Designing a minibinder against a Sulfodiicoccus calcium binding protein

The target was the calcium binding protein SSO6904 domain-containing protein from Sulfodiicoccus acidiphilus.

Target sequence, possibly a single domain: MMEDPDFKELRKFKGKVDVKGVESILQEVVSEIEMGSSVTNALIYVYSLHYSEVRSYRELFNVITKLMEKFAGKLGADNVANLIRDSLK

Starting sequence of the 64-residue binder: SREELERVLDEARAVFREAEREMARTTSQEDLVRIFRRFFRAFIELLKAIEDFHEEERARRASQ

The predicted pose of the binder on its target:
């Protein structure tokens, strides 16, 4: 299990304020992709640290992950990361 | 509310199915980017709905 200092701080905020949590999580996904992780592994890594409630959405996230892999195969992982970053502005 | 989350989940499923169908018949990079942006918007709305639901649940439990 990775213990990134930034994730420890994010975990502390989850119990108080979570308004920007989605944007922070997705920026982390972009960083993982740019460091060479597959889109699938970046999503799994980020959501495995989120909460157990993700299990109840497993089938939907499996669909999302498969679609992201298809996009990465057609557009390239770097282009997908850039598109995600642009969507967060 | 749980009802609002369920509605967003159903809408997201429809968007994801349509995106998969469009990708299967699309070879243009310009069109693939357009499809990705629509798909990703639905994904963002889903994540926001999940966060809103869990924030409501925490607030509801704290107000006992």
């Amino acid at each position: 299990m990775m213990e990134d200092p930034d994730f420890k701080e994010l975990r502390k905020f989850k119990g108080k304020v979570d308004v920007k949590g989605v944007e922070s999580i997705l920026q982390e996904v972009v960083s993982e992709i740019e460091m060479g992780s597959s889109v699938t592994n970046a999503l799994i890594y980020v959501y495995s640290l989120h909460y157990s409630e993700v299990r109840s959405y497993r089938e939907l996230f499996n669909v999302i992950t498969k679609l992201m892999e298809k996009f990465a195969g057609k557009l390239g992982a770097d282009n997908v990361a850039n598109l995600i970053r642009d969507s967060l502005k | 509310s749980r009802e609002e989350l369920e509605r967003v989940l159903d809408e997201a499923r429809a968007v994801f199915r349509e995106a998969e169908r469009e990708m299967a018949r699309t070879t243009s990079q310009e069109d693939l980017v357009r499809i990705f942006r629509r798909f990703f918007r639905a994904f963002i709305e889903l994540l926001k709905a999940i966060e809103d639901f869990h924030e409501e649940e925490r607030a509801r439990r704290a107000s006992q």

All structures and effects on binding described here came from computation, and none was measured in an experiment.

1. The replacement F36T changed a phenylalanine in the binder's second helix that lay against target M68, F71, V80, L83 and I84. Carrying F36T, the design was predicted to be a far weaker binder than its parent, the best design so far and here the starting sequence. The variant could not be placed reliably on the target. Threonine is small and partly polar, and it probably could not cover this hydrophobic patch as the ring had. F36 was kept.

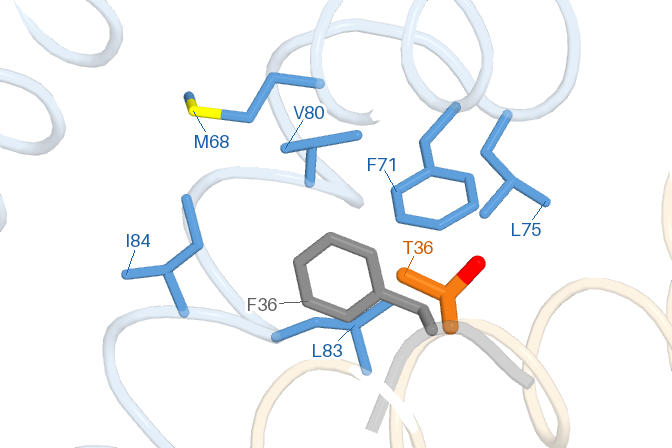
Binder replacement F36T, with the old side chain in gray, the new one in orange, and target M68, F71, L75, V80, L83 and I84 in blue. Only one of the repeated predictions is pictured each time, with dashes for its possible hydrogen bonds; a bond that most other predictions lack is treated as absent in the text.

2. L47S altered a second-helix leucine that touched target V22, L26, Y47 and F61. With serine in the binder, predicted binding was on par with the parent. S47 lost L26 and F61 but stayed against target V22 and Y47, forming a hydrogen bond with the tyrosine. That bond may have offset the lost hydrophobic contact. The parent was unchanged.

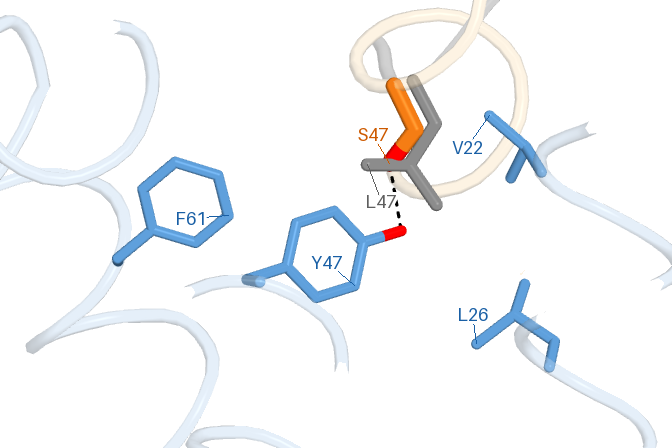
Binder replacement L47S beside target V22, L26, Y47 and F61.

3. L5I changed a leucine in the first helix that only grazed target Y57. With L5I applied, modelled binding was roughly maintained. I5 made no lasting contact, and the binder shifted so that its R37 formed a salt bridge with target D86 while its L47 left target L26. Position 5 seemed to contribute little in this arrangement, and leucine stayed.

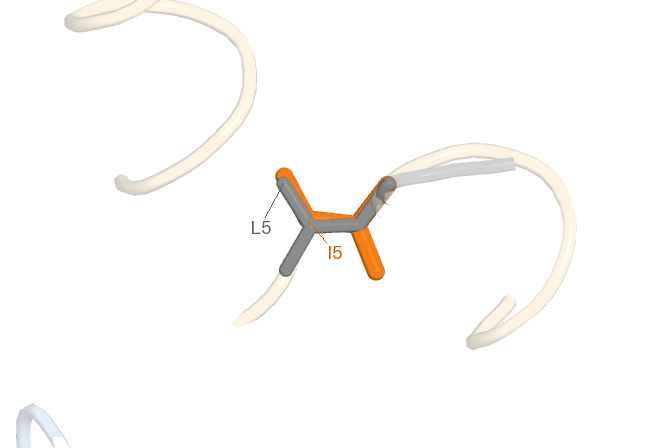
Binder replacement L5I, with the old binder laid onto the new pose and no target residue near enough to draw.

4. F36L put leucine in place of the binder ring that rested on target M68, F71, V80, L83 and I84. Toward this target, the F36L variant was computed to be a far worse binder than the parent. No dependable model of the complex emerged. Taken with the threonine result, this suggested that hydrophobicity alone was insufficient and that the size and flat shape of phenylalanine mattered. The variant was dropped.

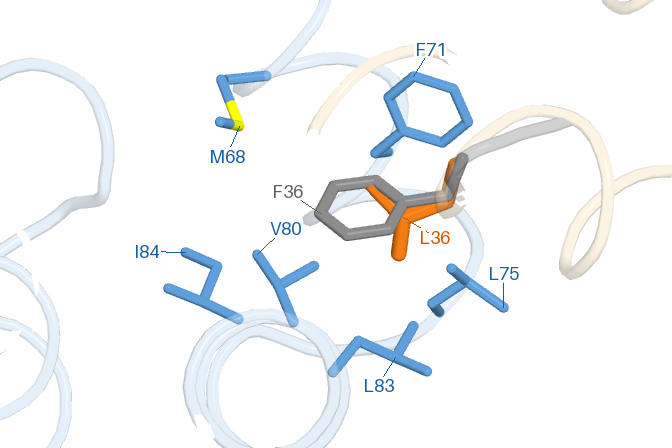
The F36L variant laid onto the earlier design's pose, with target M68, F71, L75, V80, L83 and I84.

5. H54Y replaced a histidine late in the second helix that leaned on target E53. For H54Y, predicted binding was higher. The binder settled into a different position, with Y54 against target F13 and K16. Binder E6 gained a salt bridge with target R11, binder L9 moved from target Y57 to F7, and binder F16 left target L60 and I64. The larger ring plausibly suited the aromatic ring and lysine chain of this target loop, though the repositioning may also have contributed. This variant became the parent.

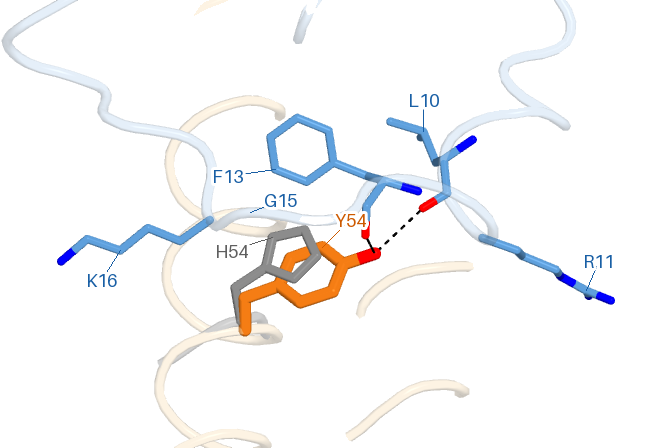
Binder replacement H54Y, with the old binder laid onto the new pose, near target L10, R11, F13, G15 and K16.

6. F16H changed a first-helix phenylalanine that now touched target F7 and V63. Owing to F16H, the modelled complex weakened. H16 found no steady partner, and binder R13 also lost its hold on target F7. The smaller, more polar histidine was probably a poor match for these nonpolar neighbours, and F16 remained.

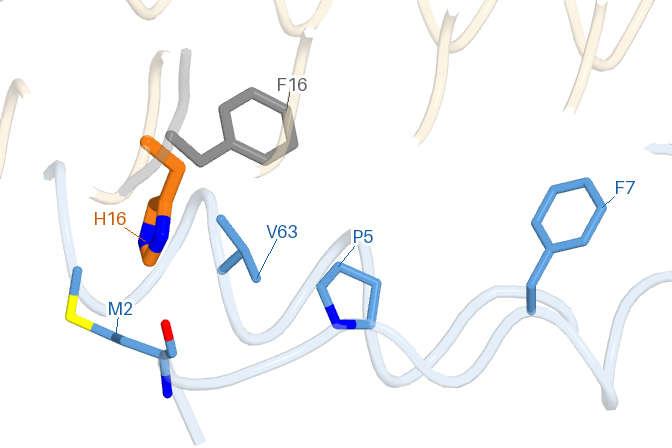
Binder replacement F16H with target M2, P5, F7 and V63.

7. F40H/E55Y combined two replacements in the second helix. F40 had nestled among target L26, I64, I84, S87 and L88, whereas E55 had no regular contact. Carrying F40H/E55Y, the design was expected to bind more weakly than the parent. The binder shifted, H40 touched target I84 and hydrogen bonded to S87, and Y55 stayed unengaged. Lost hydrophobic burial at position 40 was a plausible cause, but neither replacement was tested alone. Neither was kept.

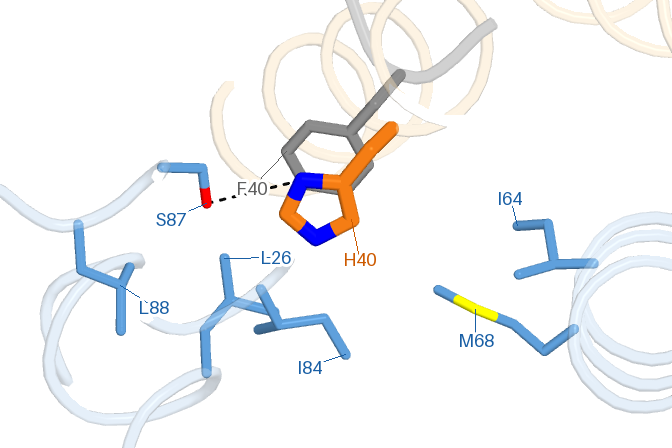
Binder replacement F40H among target L26, I64, M68, I84, S87 and L88.

8. L47I exchanged the binder leucine, now lying on target V22 and L60, for its isomer. L47I in the binder gave poorer predicted binding than the parent. I47 touched target V22 and F61, and the distant salt bridge from binder E6 to target R11 disappeared. Since serine had been tolerated in the earlier pose, the cost may have come from branching close to the backbone rather than from a strict need for leucine. The parent stood.

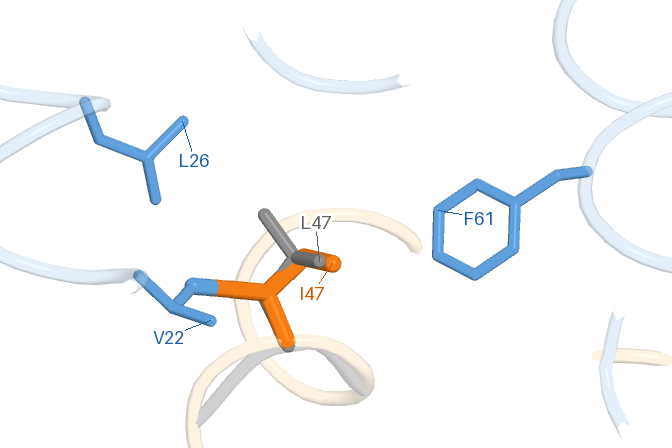
Binder replacement L47I, with the old binder laid onto the new pose, beside target V22, L26 and F61.

9. L47T/I50L altered neighbouring turns of the second helix, where L47 met target V22 and L60, and I50 met target L10 and L60. With L47T/I50L applied, computed binding was reduced. T47 touched target V22 and hydrogen bonded to target Y47, while L50 lay against target Y51 and E53. The binder had moved, and its E6 and L9 traded target R11 and F7 for Y57. This partial return toward the starting arrangement may have undone the earlier gain, although the share of each replacement was unknown. Both were discarded.

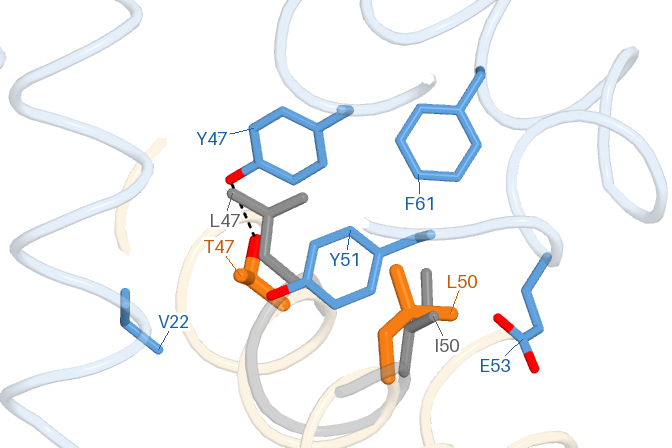
Binder replacements L47T/I50L, with the old binder laid onto the new pose, near target V22, Y47, Y51, E53 and F61.

10. F39W enlarged a second-helix ring that sat against target I64, L67 and F71. In the prediction, the F39W variant was a worse binder of the target than the parent. W39 kept the same partners, while binder I50 lost target L60 and binder L9 gained target R11. These contacts did not clearly explain the result, though the bulkier indole may have fitted less comfortably. F39 was retained.

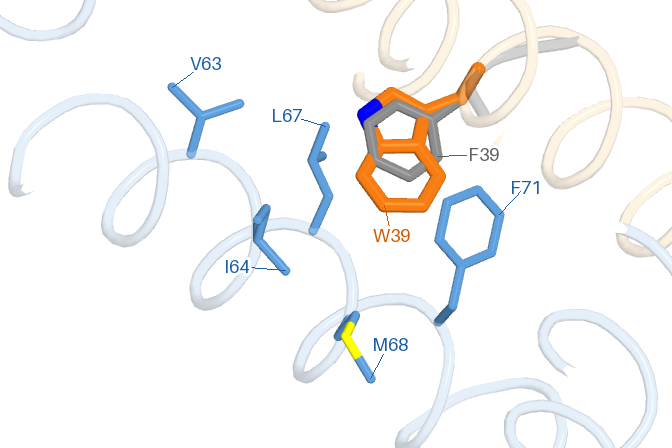
Binder replacement F39W against target V63, I64, L67, M68 and F71.

11. I50M replaced the second-helix isoleucine that contacted target L10 and L60. For I50M, predicted binding was about steady. M50 kept those partners and also reached target F13 and V17, and binder D10 gained a salt bridge with target R11. The cost of ordering a flexible methionine perhaps cancelled the benefit of its longer reach. The parent kept I50.

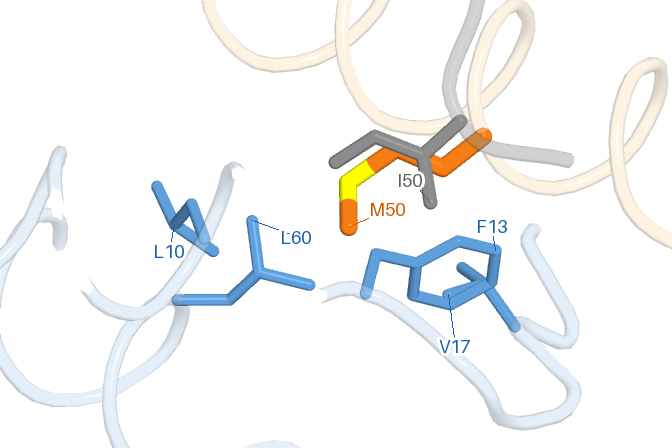
Binder replacement I50M with target L10, F13, V17 and L60.

12. E6F/M23V changed opposite ends of the first helix. E6 had formed a salt bridge with target R11, and M23 had touched target K70 and F71, with a backbone hydrogen bond to K74. Owing to E6F/M23V, the complex was predicted to strengthen. F6 lay against target R11, and V23 preserved the methionine's contacts. Binder F16 also gained target I64 and L67, and binder E20 settled against target K70. An aromatic ring can pair well with arginine, and the shorter valine may have let the helix sit closer, but their effects could not be separated. Both entered the new parent.

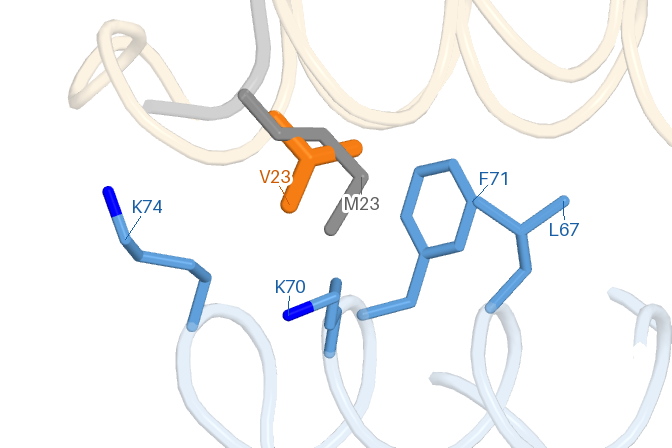
Binder replacement M23V beside target L67, K70, F71 and K74.

13. E51R reversed the charge of a second-helix glutamate that touched target V17 and V19 and lay close to the similarly charged target D18. Carrying E51R, the design was modelled as a far weaker binder than the parent. R51 retained only target V19, and target I84 passed from binder F40 to binder F36. Although a positive charge near D18 looked attractive, no salt bridge formed. Arginine may have fitted this loop poorly, but the contacts left the size of the loss unexplained. E51 stayed.

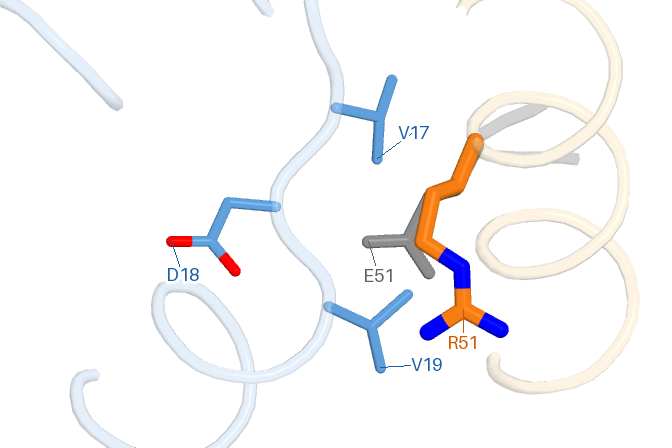
Binder replacement E51R near target V17, D18 and V19.

14. R13I replaced a first-helix arginine that formed a salt bridge with target D4 and rested on target F7. R13I in the binder gave better predicted binding than the parent. I13 lay against target F7 and L10. Elsewhere, binder I50 moved from target L10 to F13, and binder Y54 gained a hydrogen bond to the backbone of target G15. Covering nonpolar surface was probably worth more here than a salt bridge that had to compete with water. This variant became the parent.

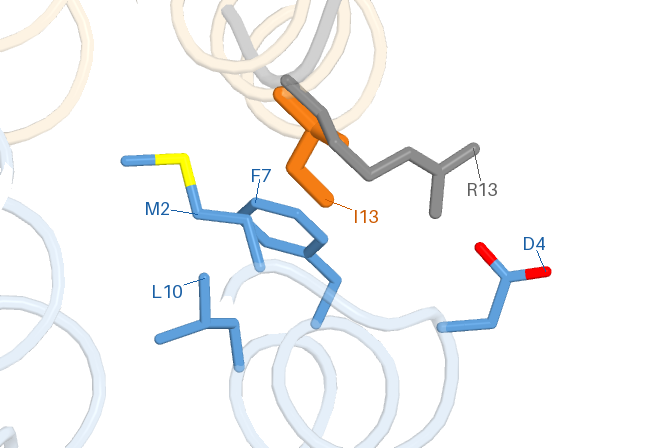
Binder replacement R13I with target M2, D4, F7 and L10.

15. L9I/F36Y made one replacement in each helix. L9 had touched target L10, R11 and F13, and F36 had touched target M68, F71 and L83. With L9I/F36Y applied, expected binding was greatly reduced. I9 lost target F13, as did binder L5 and F6. Y36 left target M68 and lay on F71, L83 and I84, hydrogen bonding to the I84 backbone. A poorly tolerated hydroxyl would agree with the earlier sensitivity of position 36, but the loosened first helix could equally have mattered. Neither replacement was carried forward.

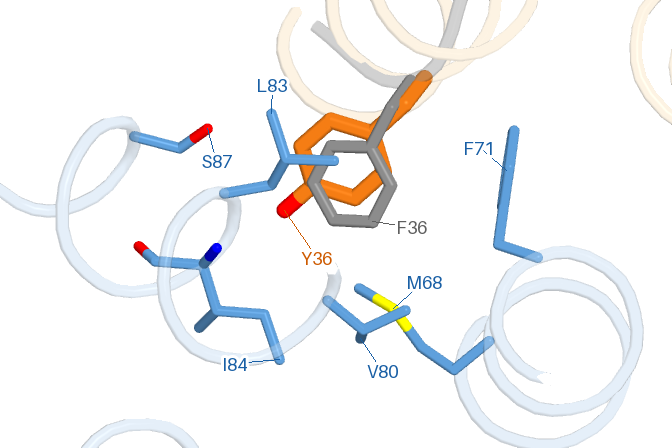
Binder replacement F36Y among target M68, F71, V80, L83, I84 and S87.

16. L46Q changed a second-helix leucine that pressed against target L60. Toward the target, the L46Q variant was predicted to be a far worse binder than the parent. Q46 scarcely reached L60, and binder L5, F6 and L9 lost contact with target F13, R11 and L10, respectively. The leucine probably supported a wider hydrophobic cluster that a polar amide could not sustain. L46 was kept.

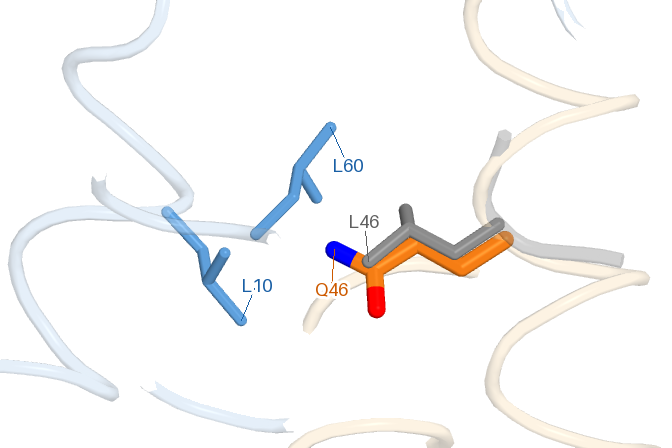
Binder replacement L46Q beside target L10 and L60.

17. F6Y added a hydroxyl to the first-helix ring lying on target R11 and F13. For F6Y, computed binding was essentially steady. Y6 kept these partners and added a hydrogen bond to the backbone of target R11. That bond may simply have replaced one with water, bringing little net benefit. The parent retained F6.

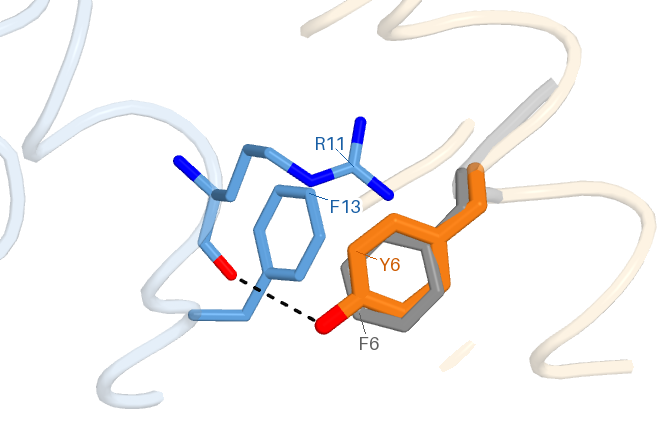
Binder replacement F6Y with target R11 and F13.

The best design overall was variant 14, which carried E6F/R13I/M23V/H54Y. Its interface was modelled with confidence, and it was predicted to bind far better than the starting design.

Final sequence: SREELFRVLDEAIAVFREAEREVARTTSQEDLVRIFRRFFRAFIELLKAIEDFYEEERARRASQ

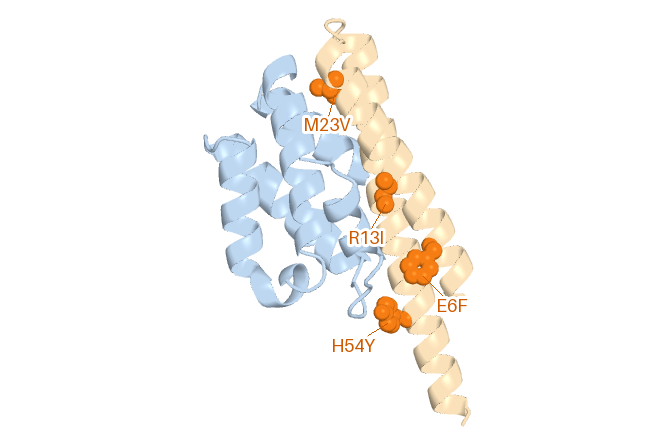
The whole final complex, with the target in pale blue, the binder in pale orange and the side chains of E6F/R13I/M23V/H54Y as orange spheres.

The predictions favored a binder that laid a phenylalanine-rich face on the target's helices. Binder F16, F36, F39, F40 and F43 formed its core, covering the hydrophobic surface around target L60, I64, L67, M68, F71, L83 and I84. Phenylalanine was preferred at position 36 over threonine or leucine, at 16 over histidine, and at 39 over tryptophan. Beside this core, position 46 called for a nonpolar side chain such as leucine against target L60, position 47 did better with leucine than isoleucine, and position 50 accepted isoleucine or methionine.

Around the core, the predictions favored aromatic and aliphatic contact with the target stretch from F7 to K16, supplied by tyrosine at binder position 54 and isoleucine at 13. Phenylalanine at 6 helped as a pair with valine at 23, and tyrosine served about as well at 6. The changes to avoid were smaller or more polar residues in the aromatic core, glutamine at 46, and arginine in place of the glutamate at 51. An added hydrogen bond or salt bridge was not by itself a sign of stronger predicted binding.